User: A phenylalanine on a loop of this target, a DUF4410 domain-containing protein from Bacteroidota, lies against a nanobody of 122 residues. What does the interface around it look like?

The target is: MKRMNKLNLLIAFLFFFSTTQQLAAQSLKDVFNSSETGVFYLGVDFTLARLIDATETASDIRDRSFPAINDLIVNEPKKYDLAGAFHKSNIDHDLAPVAKRNAKINAEAIKSTSSTDYDRLKEEDISKLVKGFDFGGKKGVGLLFVVDGMSKAKKGAGIWVTLIDMGAKKVLMTERLEGKAMGFGFRNYWAGSIKDVIEDIDKKKYKEWKAKYGS

The starting nanobody is: EVQLVESGGGVVQPGGSLRLSCAASGFTGIPDDMYWYRQAAGIERELIASIDRSGKTDYVDSVKGRFTISRDNSENTMYLQMNSLRAEDTGLYYCAANGFTYDGKRRYYDYWGQGTLVTVSS

The two are predicted to dock like this:
Amino acid sequence: MKRMNKLNLLIAFLFFFSTTQQLAAQSLKDVFNSSETGVFYLGVDFTLARLIDATETASDIRDRSFPAINDLIVNEPKKYDLAGAFHKSNIDHDLAPVAKRNAKINAEAIKSTSSTDYDRLKEEDISKLVKGFDFGGKKGVGLLFVVDGMSKAKKGAGIWVTLIDMGAKKVLMTERLEGKAMGFGFRNYWAGSIKDVIEDIDKKKYKEWKAKYGS
Amino acid sequence: EVQLVESGGGVVQPGGSLRLSCAASGFTGIPDDMYWYRQAAGIERELIASIDRSGKTDYVDSVKGRFTISRDNSENTMYLQMNSLRAEDTGLYYCAANGFTYDGKRRYYDYWGQGTLVTVSS
Repeated sequence: MKRMNKLNLLIAFLFFFSTTQQLAAQSLKDVFNSSETGVFYLGVDFTLARLIDATETASDIRDRSFPAINDLIVNEPKKYDLAGAFHKSNIDHDLAPVAKRNAKINAEAIKSTSSTDYDRLKEEDISKLVKGFDFGGKKGVGLLFVVDGMSKAKKGAGIWVTLIDMGAKKVLMTERLEGKAMGFGFRNYWAGSIKDVIEDIDKKKYKEWKAKYGS
Repeated sequence: EVQLVESGGGVVQPGGSLRLSCAASGFTGIPDDMYWYRQAAGIERELIASIDRSGKTDYVDSVKGRFTISRDNSENTMYLQMNSLRAEDTGLYYCAANGFTYDGKRRYYDYWGQGTLVTVSS
């Protein structure tokens, strides 16, 4: 029985590495090339969010407002048209994982007085969050919105639009978009930022991502 | 079961006043946000005013200075005082609210009343 030498083991390792990269790239390509390649909506993750100059009670933000925003988005799919924006026939959702994560936020960490917290997160932060995310054994492509800074002064929020290989717990694509906040009341105002991001995806970003990743 | 019951609509001359009420029941505690919407014939329902649990208010420009939203959390009731009414204020006025409810597990939804009619005409 012939043993593989060190060079043959290195070649075999490089071949496996190349095929796993091809599978991840093909997953992302398939999202943008077929309306039938599913995307599973995971909700809005507020665990890294900073709300600059908030006057609301921090525990109310965590325990009432963040759940209310997440519920609004899935309860009004015509207004928050994720399926339309990603060119899918349907997008299913499960908010339970983000609900558990958001409920564990240190409420006092939500409120900020620093304008530099508006644009605070980097891709490495998103990758770290995704590695720690409990997908419940789900496989396929997940869609997660990770909130960066929320600014009343700028009338907007930074939202990291994140496509995830849920089986591998790996970020396929993430990009920070700014969403204009609008609406009456805390829930509607900040859900307005998510609505604005979804509209930007529908009008512009989907085409850009399809050109970048679909070819 | 959550119920929102509007009252106080009617017919009034231009420049007149009306006070609308919305009695809320069935929430776990009091509602978080409460809203007044109005709908004129052939037009989409529009949000015109809101008030949160703490009493913080917002208004659309067309009613600012003429309408006052308020709430009495001890009576679980919201009000809309409408002054200097105009013909374009004619429509069906809806109460809406959101908050937690409980039916074996905690739920958070928006709820709607049936509406009360306001007619501003000579």

Reply: That residue is the target's F184, numbering each chain sequentially rather than by an antibody scheme. It meets the binder's framework residues L47 and V60 and CDR2 residues S50 and D58. On a nearby target helix, R187 forms a salt bridge with the binder's D110, and N188 hydrogen-bonds to the binder's Y35. In another helical stretch, the target's R64 pairs with the binder's D32. All structures and binding effects here are model predictions, so experiments might show something different. Each round changes the best binder so far, called the template.

User: Does Y35→E improve or worsen binding to the target?

Reply: Neither; it is predicted to be neutral. Glutamate at this CDR1 position keeps tyrosine's hydrogen bond to the target's N188, which suggests the ring is dispensable. Elsewhere, the binder's F100 gains contact with the target's P67, and its Y108 gains a backbone hydrogen bond to the target's D71, without a net benefit. The template keeps Y35.

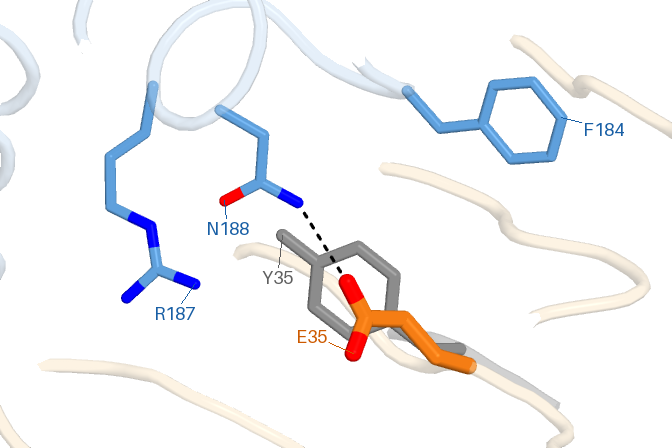
Y35→E is shown near target F184, R187 and N188, with the old side chain gray, the new one orange and target residues blue. Each close-up shows one of several predicted models, with close polar atoms joined by dashes; the text follows the consensus of the predictions, so the two can differ.

User: Where would you put D33→P/Y35→R: stronger binder, weaker binder or no change?

Reply: A much weaker binder, by prediction. In the template, D33 only grazes the target's R187, while Y35 bonds to the target's N188. The variant cannot be placed reliably, so its contacts are unknown. Proline may distort CDR1, and arginine may be repelled by R187, but the two effects cannot be separated.

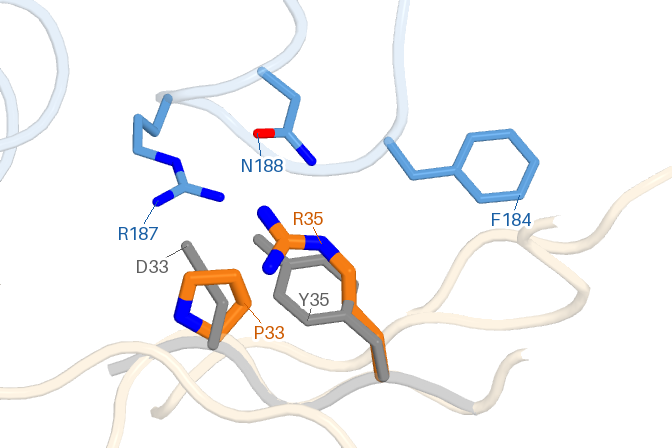
D33→P/Y35→R is laid onto the template's pose beside target F184, R187 and N188.

User: What does Y108→D do to the strength of the complex?

Reply: It weakens the modelled complex. This CDR3 tyrosine rests against A68 on a target helix, and with aspartate no dependable binding arrangement emerges. A short, charged side chain is probably a poor substitute for a broad ring over that small nonpolar patch.

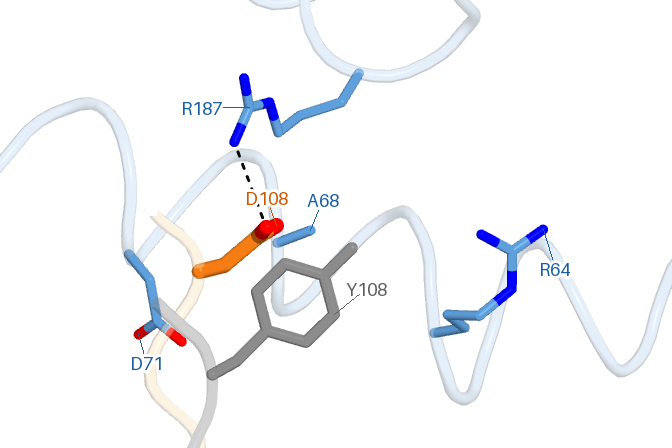
Y108→D is shown with target R64, A68, D71 and R187.

User: Does Y35→L/F100→R improve complementarity at the interface?

Reply: No, predicted binding worsens sharply. The template's Y35 bonds to the target's N188, and its F100, in CDR3, lies along the target's R64. The variant's position is uncertain. Leucine's side chain cannot hydrogen-bond, and arginine would bring positive charge toward R64, so either change could be responsible.

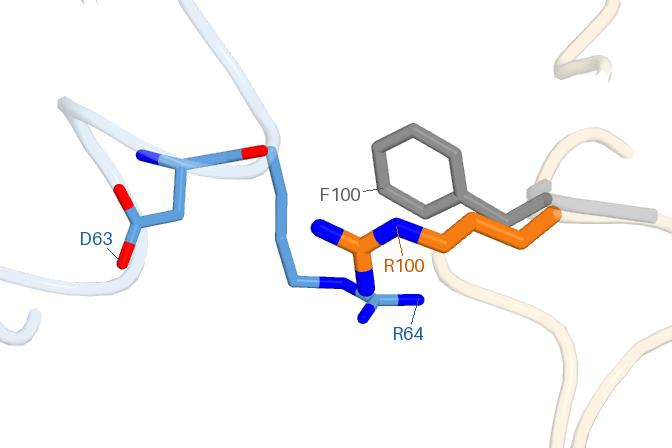
F100→R is overlaid on the template's pose near target D63 and R64.

User: Would you expect D32→P/D110→Q to loosen the binder's hold?

Reply: Yes, the computed hold is far looser. These changes remove the charges behind both salt bridges, from CDR1's D32 to the target's R64 and from CDR3's D110 to the target's R187. No trustworthy pose remains. Lost charge pairing is a likely cause, though this round cannot apportion it.

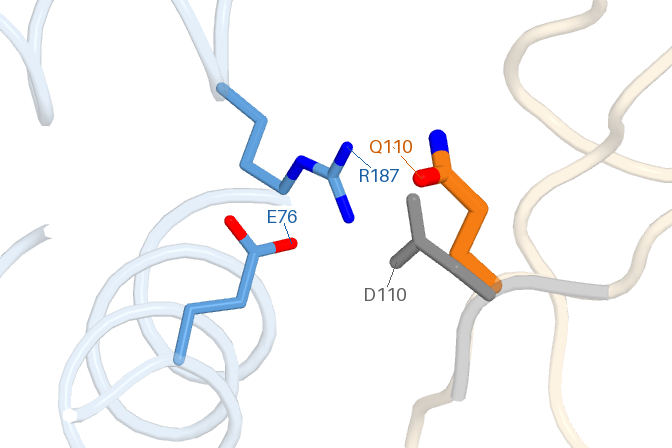
D110→Q is laid onto the template's pose beside target E76 and R187.

User: Imagine a binder differing from the template only by S54→Y/D58→E. How would its affinity compare?

Reply: Its predicted affinity is higher. In CDR2, S54 has no consistent partner, whereas tyrosine reaches the target's E56, T57 and D60, hydrogen-bonding to D60 and to the backbone of T57. The binder's E58 lies against the target's F184 as aspartate does, and its F100 picks up the target's P67. Tyrosine's reach is a plausible explanation, but neither change is made alone. Both go into the template.

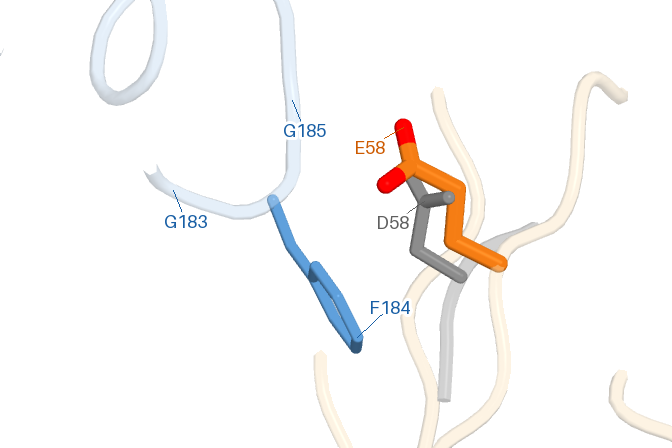
D58→E is shown with target G183, F184 and G185.

User: Is binding better or worse with N98→D/Y109→L?

Reply: Neither; the prediction is about level. In CDR3, aspartate keeps N98's contact with the target's R187 and adds a salt bridge, while leucine retains little of Y109's contact with the target's N75. A gain and a loss might cancel, or both might be unimportant. The template stays as it is.

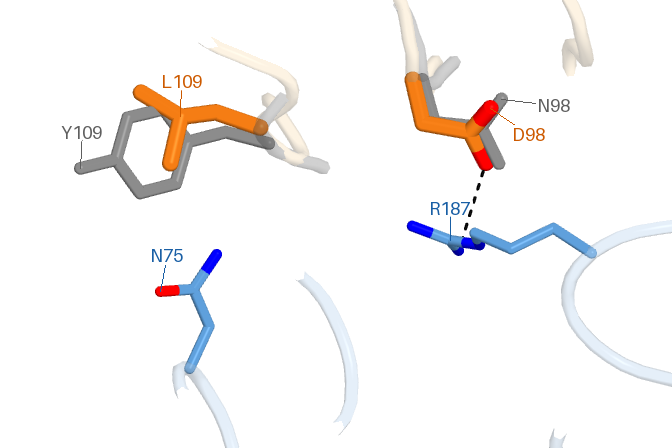
N98→D/Y109→L is shown with target N75 and R187.

User: Does Y54→H count as stronger, weaker or no change?

Reply: No change in expected binding. Histidine preserves the hydrogen bond to the target's D60 but gives up tyrosine's packing and its bond to the backbone of the target's T57. Those extra contacts therefore seem to contribute little. The template retains Y54.

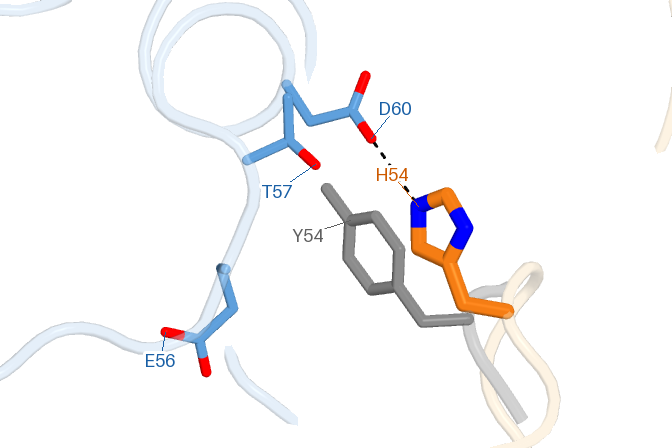
Y54→H is shown with target E56, T57 and D60.

User: How does S50→D affect the strength of the complex?

Reply: It is predicted to weaken it. Serine and aspartate both sit against the target's F184, so the contacts alone do not explain the drop. One possibility is that a carboxylate gives up water beside the ring without finding a compensating partner.

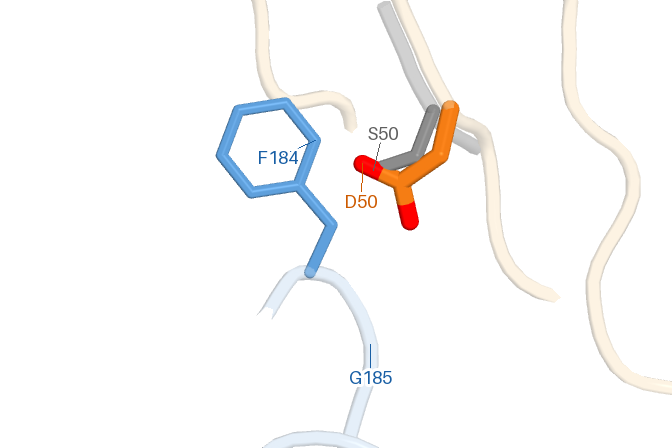
S50→D is shown with target F184 and G185.

User: Does Y109→R make the two surfaces a better match?

Reply: No, computed binding is essentially unchanged. Tyrosine touches the target's N75, whereas arginine finds no lasting partner, and the binder's F100 loses contact with the target's P67. Together with the earlier leucine variant, this suggests that position 109 carries little of the interface. The change is not kept.

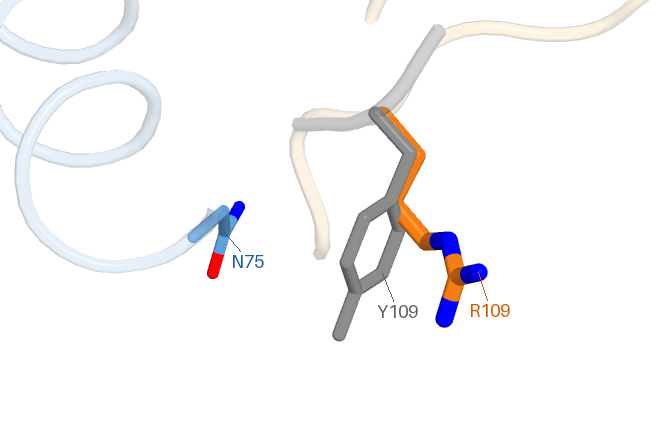
Y109→R is shown with target N75.

User: Should D32→Q loosen the hold on the target?

Reply: Yes, the prediction is a much looser hold. Aspartate forms a salt bridge with the target's R64, and the glutamine variant has no well-defined placement. Glutamine is polar but uncharged and longer, so this single change points to a need for negative charge, and perhaps compact size, at position 32.

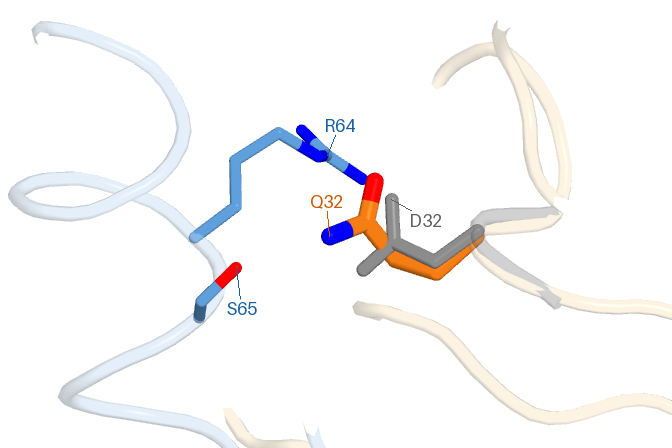
D32→Q is overlaid on the template's pose near target R64 and S65.

User: If D33→E were the only difference from the template, how would affinity compare?

Reply: Modelled affinity is higher. Aspartate only brushes the target's G185 and R187. Glutamate settles against G185 and hydrogen-bonds to the backbone of the target's F186, where the loop enters a helix. The extra methylene probably lets the same charge reach the start of that helix, where backbone amides commonly welcome a carboxylate. E33 joins Y54 and E58 in the template.

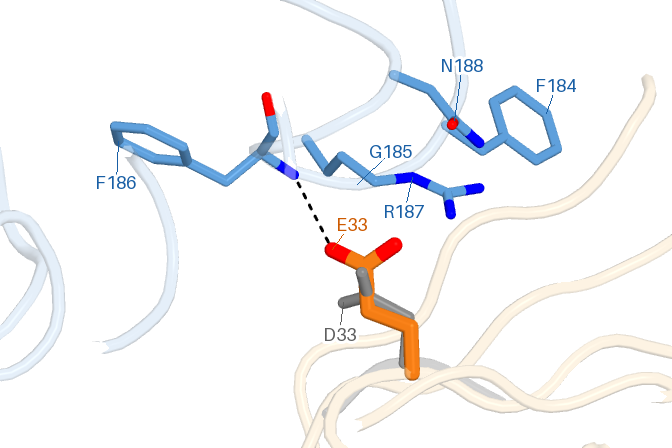
D33→E is shown with target F184, G185, F186, R187 and N188.

User: Can you tell me whether E33→F/Y35→T helps or hurts binding?

Reply: It hurts predicted binding severely. The template's E33 and Y35 bond to the target's F186 backbone and N188 respectively, while the variant cannot be positioned with confidence. Phenylalanine cannot replace glutamate's hydrogen bond, and threonine may be too short to replace tyrosine's. Either or both could matter.

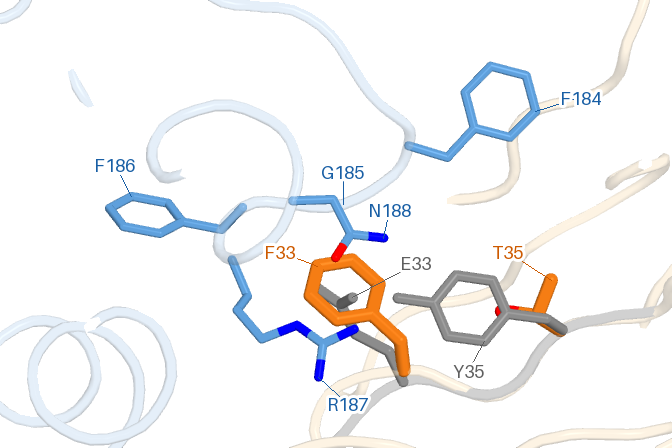
E33→F/Y35→T is laid onto the template's pose beside target residues F184 through N188.

User: How would you class R53→Q/N98→Q: stronger, weaker or unchanged?

Reply: Far weaker, as computed. CDR2's R53 lies against the target's R64 despite their like charges, and glutamine there only skims the target's D60 and R64. The binder's Q98 keeps contact with the target's R187 and adds a hydrogen bond. Lost packing at 53 or awkward bulk at 98 might outweigh that bond and the reduced repulsion, but the cause is unresolved.

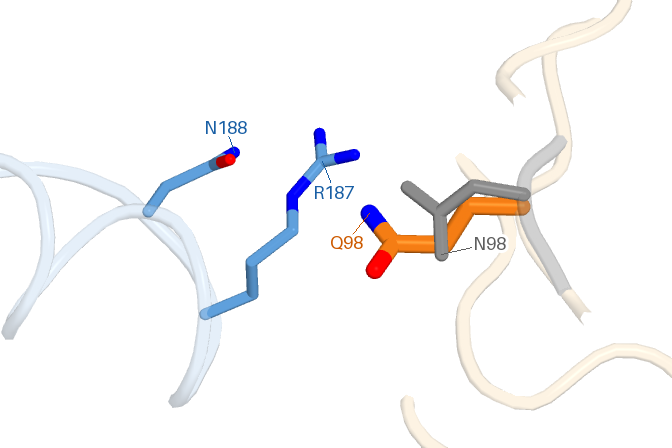
N98→Q is shown with target R187 and N188.

User: Is the interface more complementary with D110→H?

Reply: No, modelled binding is much worse. Histidine removes a like-charge encounter with the target's E76, but trades the salt bridge to the target's R187 for a hydrogen bond. The binder's Y108 also loses its contact with R187 and its backbone bond to the target's N75, and its F100 leaves the target's P67. The salt bridge may therefore help seat the rest of CDR3.

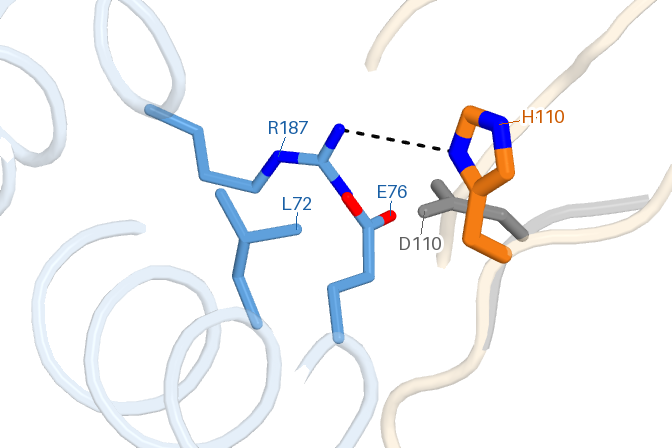
D110→H is shown with target L72, E76 and R187.

User: Would N98→D on its own loosen the binder's grip?

Reply: No, the expected grip is about the same. Aspartate again keeps asparagine's contact with the target's R187 and adds a salt bridge. Since the binder's D110 already pairs with that arginine, a second acid may earn only enough to offset the cost of shedding water. The template keeps N98.

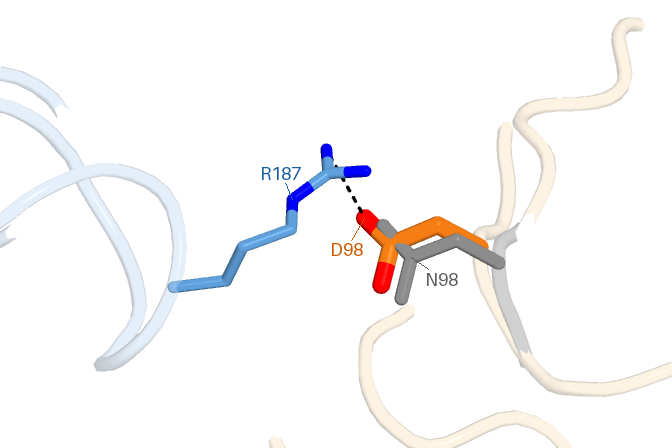
N98→D is shown with target R187.

User: Picture the template with just D110→F. How does its affinity compare?

Reply: Its predicted affinity is far lower. Phenylalanine cannot reproduce aspartate's salt bridge to the target's R187, and no reliable bound arrangement appears. Every replacement tried here removes the negative charge and belongs to a much poorer design, which supports a central role for that pairing.

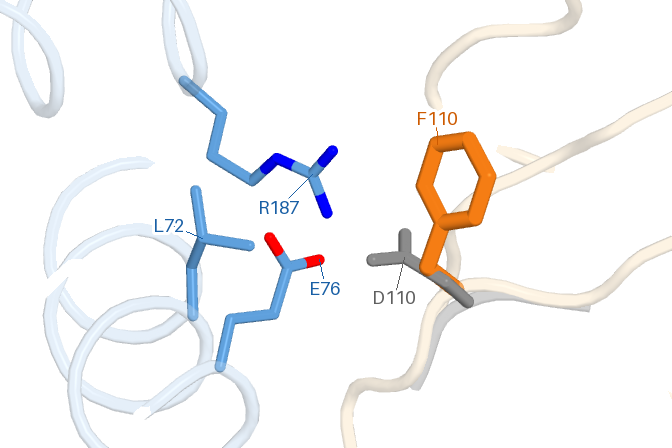
D110→F is overlaid on the template's pose near target L72, E76 and R187.

User: Which design comes out best overall?

Reply: The one carrying D33→E/S54→Y/D58→E. It is predicted to bind far better than the start, with moderate confidence in its interface.

Its sequence is: EVQLVESGGGVVQPGGSLRLSCAASGFTGIPDEMYWYRQAAGIERELIASIDRYGKTEYVDSVKGRFTISRDNSENTMYLQMNSLRAEDTGLYYCAANGFTYDGKRRYYDYWGQGTLVTVSS

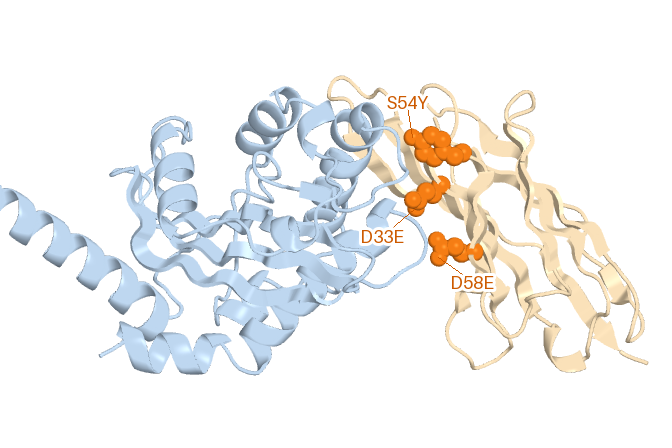
The whole final complex is shown with the target pale blue, the binder pale orange and the side chains of D33→E/S54→Y/D58→E as orange spheres.

User: So what does this target want from a binder?

Reply: The predictions favor an acidic partner for each of the site's arginines: binder D32 for target R64, and binder D110 for target R187. They also favor glutamate at binder position 33, long enough to reach the target's F186 backbone, and a hydrogen-bonding residue at 35, tyrosine or glutamate, for the target's N188.

In CDR3, the favored design lays Y108 over the target's A68, D71 and R187, and F100 over the target's R64 and P67. In CDR2, Y54 and E58 are favored as a pair. In the final model, Y54 bonds to the target's D60, a job histidine can also do, and E58 bonds to the target's G185 backbone. The binder's L47, S50, E58 and V60 surround the target's F184.

The predictions argue against removing the acid at binder position 32 or 110, or placing aspartate at 50 or 108. Replacing the binder's R53 or F100 also looks risky, although that evidence comes from paired changes. Position 109 appears tolerant, and an extra salt bridge from 98 brings no computed gain.